Mutations in a minibinder designed against a DUF4279 domain-containing protein

The target is a DUF4279 domain-containing protein from Pseudomonadota.

Target sequence: MTSPPLTTREYAYFHITGPSTHEDVTVLLGVKPSEAWNAGDVNLRTCKPRKLMSWRLRSSLDDTRPLAEHIAQILEGLYPRVDALRRLWVEHDLTLQCVGYYPSSGHGMHFDREQIRKAAMLGLALDLDFYFIDDHAHEI

Starting binder sequence: RLSPYYLTEEEWSELISLIRSGDLDDEDIQDVIDEYEDEDEDDDFSYTVYIFIYEDEDGRIYVIEVERFRIDLRKLLQ

The two are predicted to dock like this:
Amino acid sequence: MTSPPLTTREYAYFHITGPSTHEDVTVLLGVKPSEAWNAGDVNLRTCKPRKLMSWRLRSSLDDTRPLAEHIAQILEGLYPRVDALRRLWVEHDLTLQCVGYYPSSGHGMHFDREQIRKAAMLGLALDLDFYFIDDHAHEI
Amino acid sequence: RLSPYYLTEEEWSELISLIRSGDLDDEDIQDVIDEYEDEDEDDDFSYTVYIFIYEDEDGRIYVIEVERFRIDLRKLLQ
């Protein structure tokens, strides 16, 4: 009996790395993160120290919702804080992280022009990590 | 032309376990992928494809393709 096939899962989060502590980022933005750690904190899953400070804010949607909806929610939440975010631009990496896990079928991704404009105004990088999983051999 | 990375059983198990978990931690997956990543990325734009292959004891072949794309919109505005 084989495992069930993987289903499509998509999510996104806003991600900050840089020299500040995650606590200082929280104070600056006035927003509680979904997850955060400082450099040197132990990753309880891997038992390795974290390499960098990380401050993350996920959408509230579950990972069965389309990626575009995750992105829209995150950008709407960040937009009122653009002035605070600008204070991080010089020394921090601000990223809209987009993740997708797909069965071996092809998948297309579209950003609408207004979402790109908002992300740029907020000073974000866009970072996509897409995983395509094929549980049958076809290539030699 | 892409050259695939052939994984050991341990490496495959680690990667697939991270992918199948309901609580994904991008840093953990990044650590696994970083073993294969090219160090010479010094641009505000990148696109990279990794192909990972595992062959089990019965000769079955499993494939994961990872596509990574990054564009730094802040740099483009400056």

All structures and binding effects described here are computed predictions rather than measurements.

Round 1 tests E67F+L77I, and predicted binding is about the same as for the starting design, which remains the reference. In the binder's third strand, F67 keeps the backbone hydrogen bond to target F130 but trades contact with target F132 for L128 and F130. In the third helix, I77 still meets target A120 and also reaches W89. The added nonpolar contact brings no evident benefit.

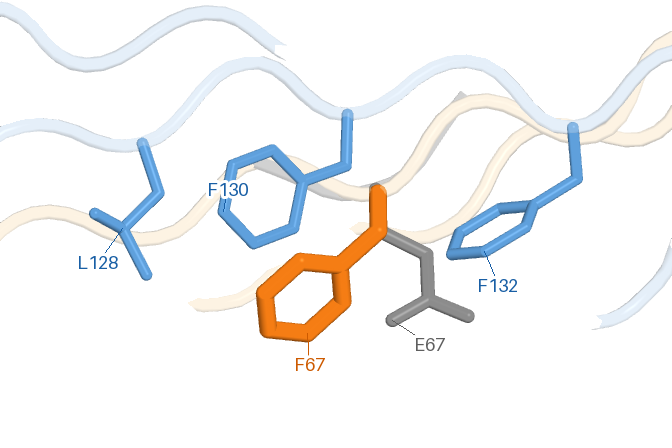
E67F beside target L128, F130 and F132, with the old side chain in gray, the new one in orange and target residues in blue. The close-ups each come from a single predicted structure, whose polar contacts are dashed; the text goes by what most predictions agree on, which may be fewer bonds.

Round 2 tests I61M+I64Y+E65L+R74M. Next to the reference, this variant is predicted to bind far worse. In the reference, binder I64 and E65 lie against target I133 and F132, while R74 hydrogen-bonds to the backbone of target W89, H92 and G123. Methionine cannot make those side-chain bonds, and tyrosine may crowd position 64, but the variant has no reliable modelled placement and the cause is unresolved.

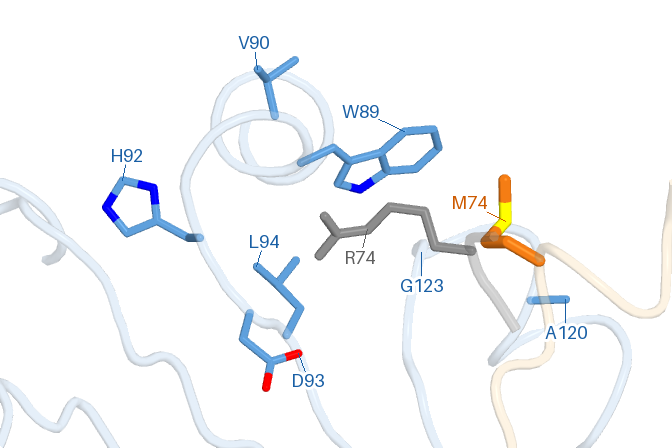
R74M with target W89, H92, G123 and their neighbors.

When L18Q+R70K+L73K+R74Y is introduced in round 3, the predicted complex is far weaker, and its geometry is uncertain. Binder L73 originally sits among target I116, A119, A120 and L126, so a lysine there would plausibly pay for burying its charge. R70K may also disturb the salt bridges to target D93 and D127. Neither effect is isolated.

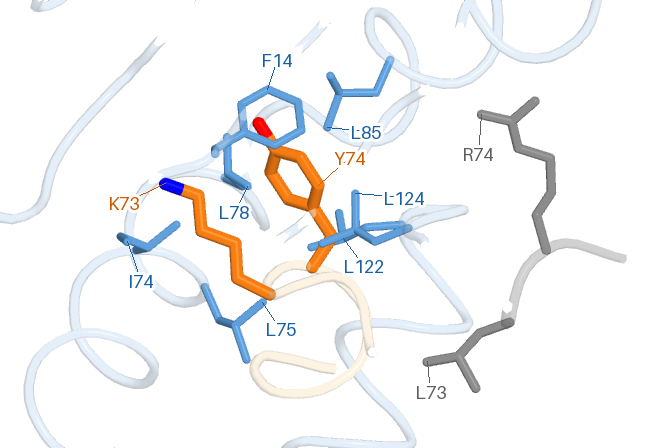
R74Y+L73K laid onto the reference pose, with target residues including L85, L122 and L124.

Round 4 tests R74W alone, and predicted binding is essentially unchanged. Tryptophan gives up the arginine's hydrogen bonds, stays against target G123 and forms a backbone hydrogen bond with target L124. Binder R70 also loses its bonds to target T95 and D127. The arginine at 74 therefore appears replaceable, which suggests that its loss alone does not explain rounds 2 and 3.

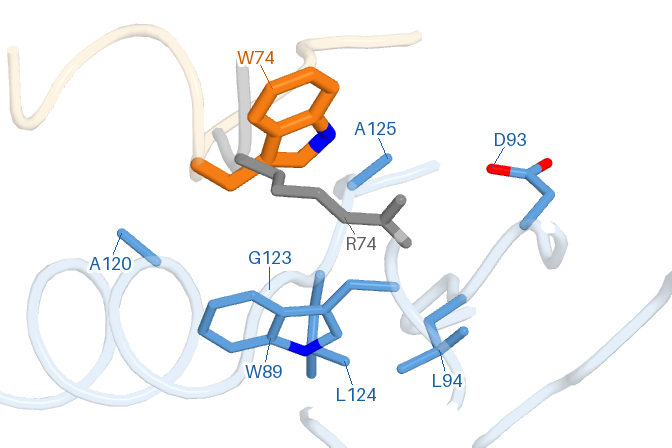
R74W with target W89, G123, L124 and nearby residues.

Round 5 tests D28E+I64V+E67D+I71T. Relative to the reference, the variant is expected to bind far worse. No dependable pose emerges. Three of the mutations fall in the third strand, where the original binder residues meet target I133, F132 and L126. Shorter side chains could thin this packing, and aspartate is a poor strand former, although the individual contributions are unknown.

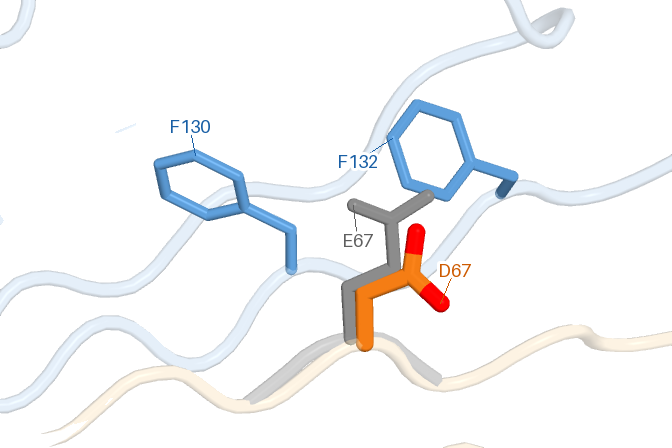
E67D beside target F130 and F132.

With P4A+S21N+I33E+I61V in round 6, the modelled complex is about as tight as the reference. Binder positions 4, 21 and 33 make no persistent target contact before or after, and position 61 only grazes target H136 and A137 with either residue. Their peripheral location probably explains the tolerance, even though binder D26 and D28 lose hydrogen bonds to target Y13 and N43.

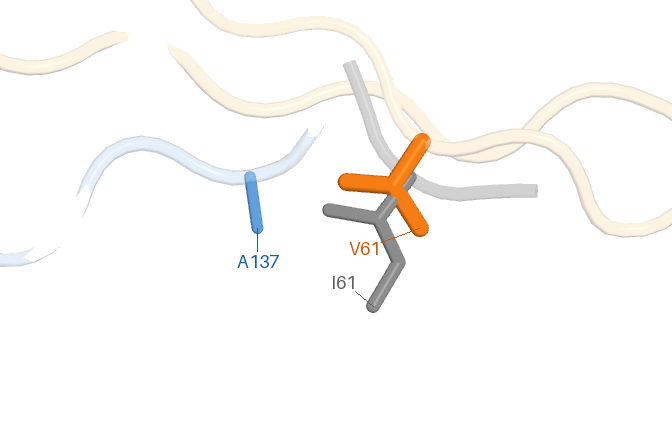
I61V near target A137.

Round 7 tests R20Q+D28I+E65F+R74Q, and predicted binding is worse. The mutations replace binder residues that touch target L6, N43, F132 and W89, respectively, but the new contacts cannot be established with confidence. As in round 2, a nonpolar residue replaces E65 and R74 is changed with it, so neither position can be singled out.

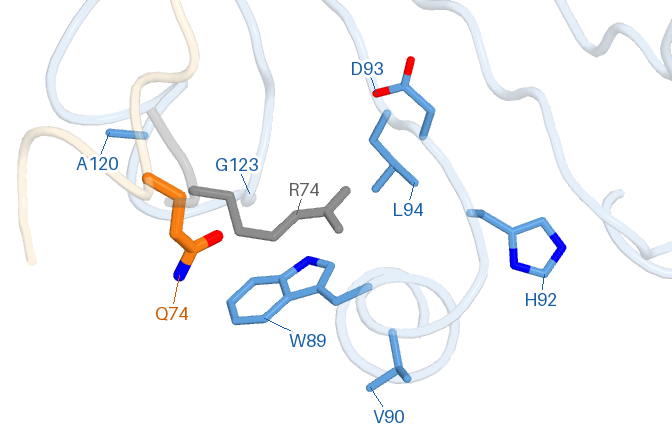
R74Q with target W89, H92, G123 and surrounding residues.

Round 8 tests D25N+D26P. Next to the reference, the variant is predicted to bind about equally well. Binder D25, in the loop before the second helix, loses its salt bridges to target R50 and R56. Proline at 26 drops the hydrogen bond to target Y13 but also removes a negative charge close to target D129. Lost attraction and relieved repulsion may roughly cancel.

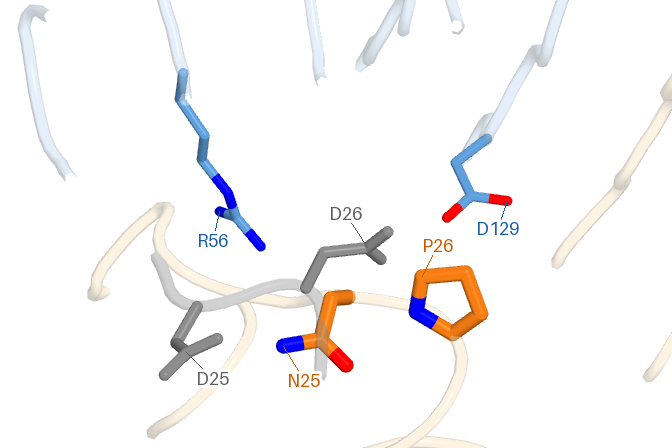
D26P+D25N near target R56 and D129, with the old binder laid onto the new pose.

When I19L is introduced in round 9, predicted affinity hardly moves. In the binder's first helix, leucine retains contact with target Y101 and I133 and adds Y131, while the backbone hydrogen bond to target R9 disappears. This largely nonpolar patch seems to accept either isomer.

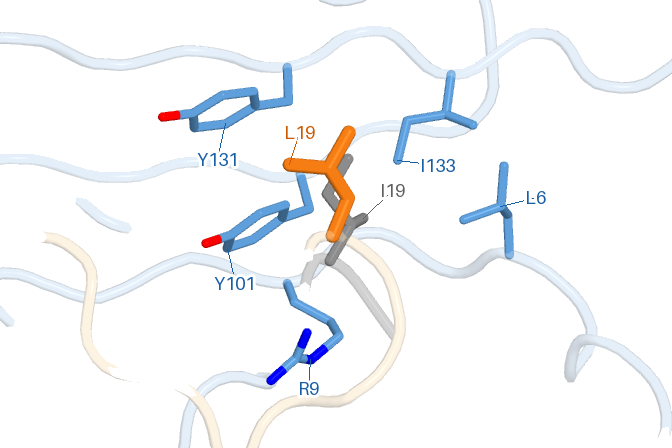
I19L among target L6, R9, Y101, Y131 and I133.

Round 10 tests D28Q, and predicted binding stays about the same. In the binder's second helix, the aspartate hydrogen-bonds to target N43 and touches T46, whereas the glutamine rests against target R45. Binder D25 also loses its salt bridge to target R56. Neither polar bond appears essential.

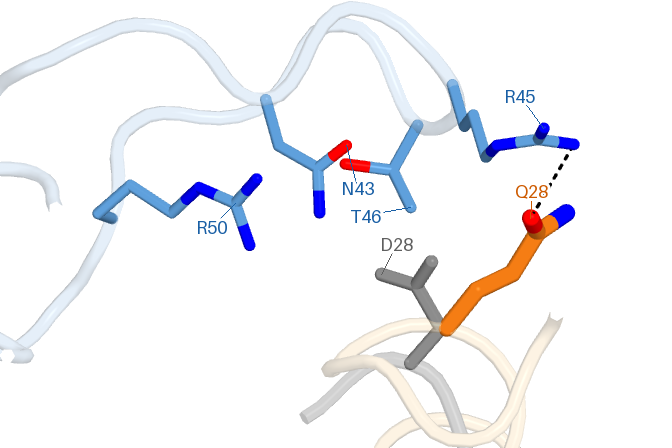
D28Q with target N43, R45, T46 and R50.

Round 11 tests R20W. Compared with the reference, the variant has similar predicted affinity. The first-helix arginine touches only target L6, while tryptophan spreads across target P4, Y101, Y131, F132 and I133. Neighboring binder I19 shifts from target I133 to Y131, so the ring may partly displace existing packing instead of adding to it.

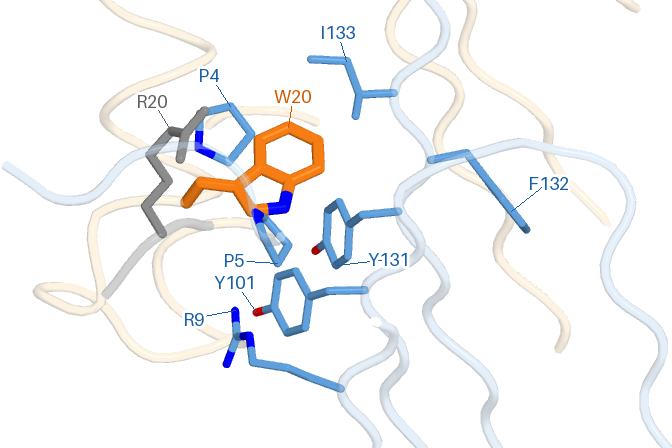
R20W with target residues including P4, Y101, Y131, F132 and I133.

When R20Y+D26E is introduced in round 12, the complex is predicted to be no different in strength. Binder Y20 meets target L6 just as the arginine does. The longer E26 keeps the hydrogen bond to target Y13, adds one to Y11 and reaches V99. It also retains a negative charge in the region of target D129, which may limit any gain.

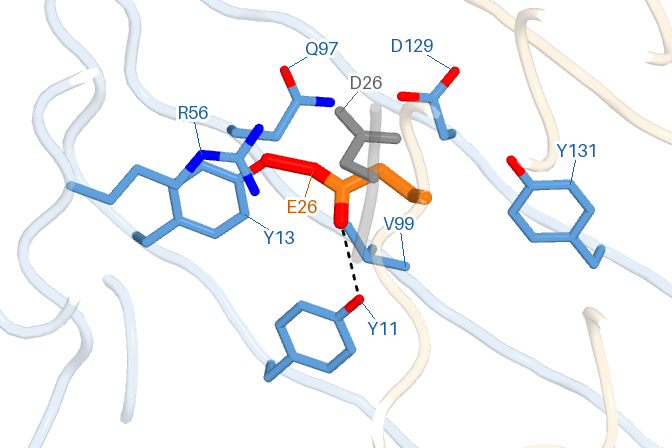
D26E with target Y11, Y13, V99, D129 and their neighbors.

Round 13 tests Y62H+V63T, and predicted binding is better, making this variant the new reference. In the third strand, binder Y62 simply leans on target D135. Histidine hydrogen-bonds to D135 and the backbone of target H136, and fits against the loop through A137. Binder T63 preserves the backbone pairing with target D134, and R60 gains contact with H136. A smaller polar ring plausibly suits this polar loop, though the two mutations are not tested separately.

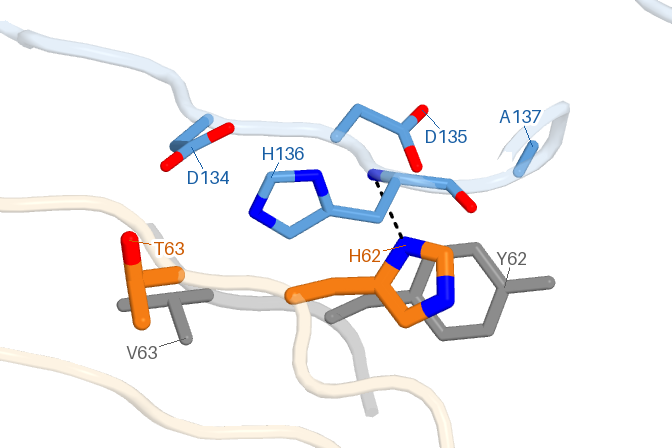
Y62H+V63T alongside target D134, D135, H136 and A137.

Round 14 adds I29F+F69N. Next to the new reference, the variant is expected to bind worse and is not retained. Binder I29 lies against target Y131, a contact that phenylalanine fails to keep. N69 still pairs with and touches target L128, but offers less nonpolar surface and favors strands less than F69. Binder L24 also loses target Y101. Poorer hydrophobic packing at either mutated site could be responsible.

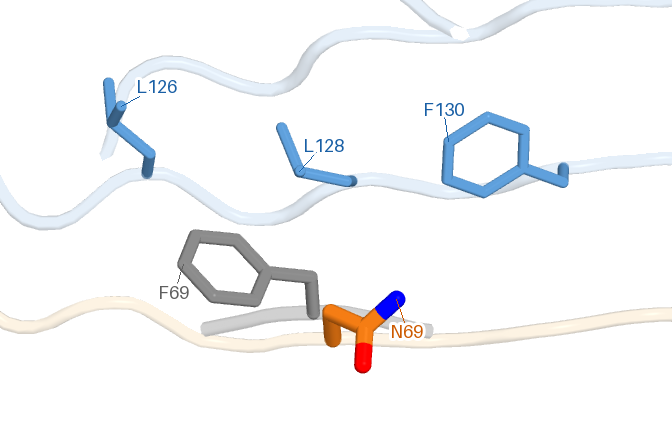
F69N beside target L126, L128 and F130.

When R60N+I64L+L73F+R74K is introduced in round 15, predicted binding matches the reference, which stays in place. Binder N60 touches target A137 in place of H136 and E139, and L64 shifts from target I133 to Y131. F73 still occupies the patch at target I116, A119 and A120, although it loses L126 and the backbone bond to L124. K74 maintains a hydrogen bond to the target W89 backbone. Position 73 thus accommodates a larger hydrophobic residue in this combination.

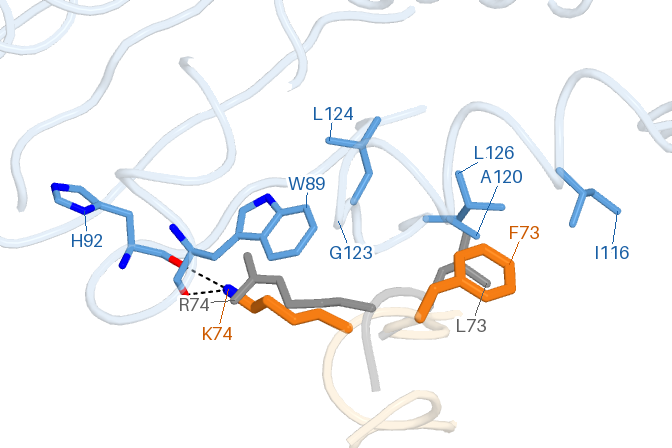
L73F+R74K with target residues including W89, H92, I116, A120 and L126.

Round 16 tests D26H. Predicted binding improves, and the variant becomes the reference. The aspartate hydrogen-bonds to target Y13 and, in the preceding reference, forms a salt bridge with target R56, while the histidine makes no persistent contact. The contacts therefore do not explain the gain. Removing negative charge near target D129 may help, and in round 8 such a benefit could have been masked by the proline or by D25N.

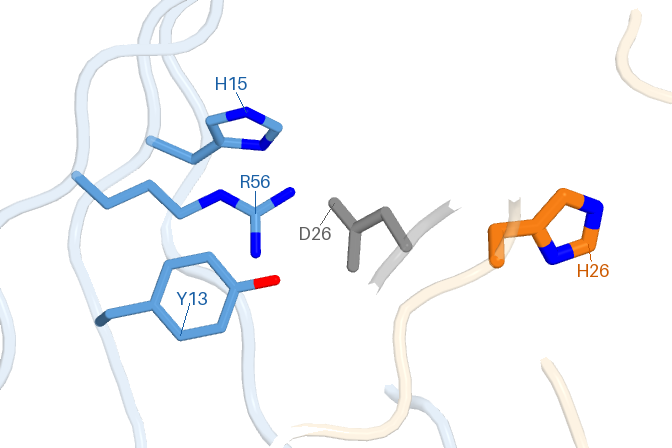
D26H near target Y13, H15 and R56.

Round 17 tests L2F+G22P+E27K+E67Q. Next to the reference, the variant is predicted to bind better, and all four mutations are kept. Binder F2 and P22 have no lasting target contact, and Q67 preserves the glutamate's contacts with target F130 and F132. K27 gives up the salt bridge to target R50 and only brushes Y13, H15, R56 and Q97. Meanwhile, binder H26 settles against target Y13 and Q30 against target D129. A less acidic second helix may seat better here, but no single mutation can be credited.

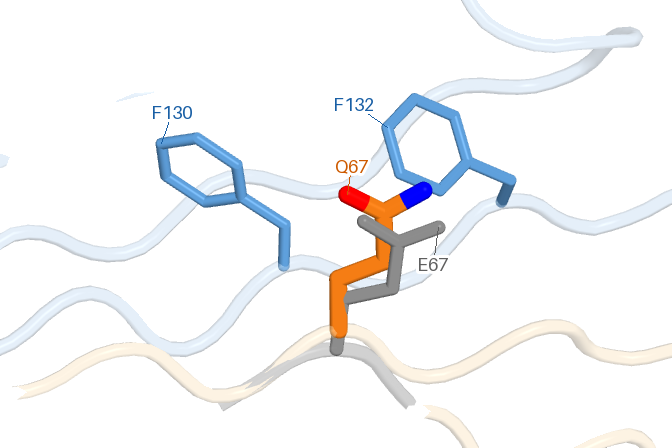
E67Q beside target F130 and F132.

The round 17 variant is the best design overall, with a confidently modelled interface and far better predicted binding than the start. It carries L2F+G22P+D26H+E27K+Y62H+V63T+E67Q.

Final binder sequence: RFSPYYLTEEEWSELISLIRSPDLDHKDIQDVIDEYEDEDEDDDFSYTVYIFIYEDEDGRIHTIEVQRFRIDLRKLLQ

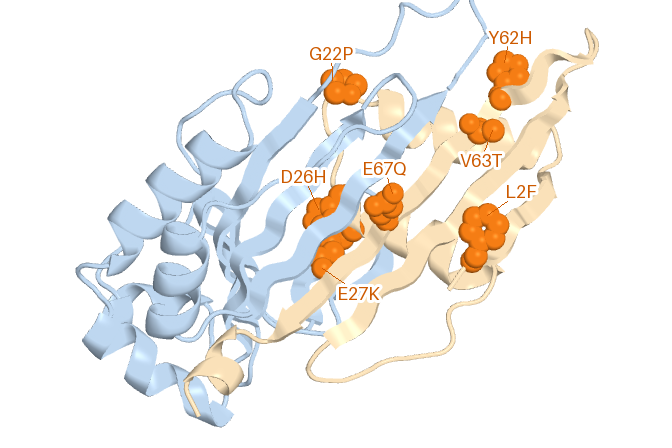
The final complex, with the target in pale blue, the binder in pale orange and side chains that differ from the start as orange spheres.

The predictions favor a binder whose third strand pairs with the target's strand edge, through backbone hydrogen bonds from binder positions 63, 65, 67, 69 and 71 to target D134, F132, F130, L128 and L126. The best model places hydrophobic I64, V66, F69 and I71 along this strand, with binder R68 and R70 facing the acidic target residues D129, D93 and D127. At one end, binder position 73 suits leucine or phenylalanine against target I116, A119 and A120, while position 74 tolerates arginine, lysine or tryptophan. At the other end, histidine at 62, together with threonine at 63, is favored beside target D135 and H136.

In and around the first two helices, the models support aliphatic residues at binder positions 19, 24 and 29 against target Y101, Y131 and I133. Histidine is preferred over aspartate at 26, and in the final model both H26 and Q30 hydrogen-bond to target D129, while binder D25 and D28 pair with target R45.

The predictions argue against negative charge near target D129. More tentatively, since these changes occur only in combinations, they disfavor a charge at binder position 73, small polar residues at 69 or 71, an aromatic at 29 and a nonpolar replacement for E65. Extra contact alone, as with R20W, does not raise predicted affinity.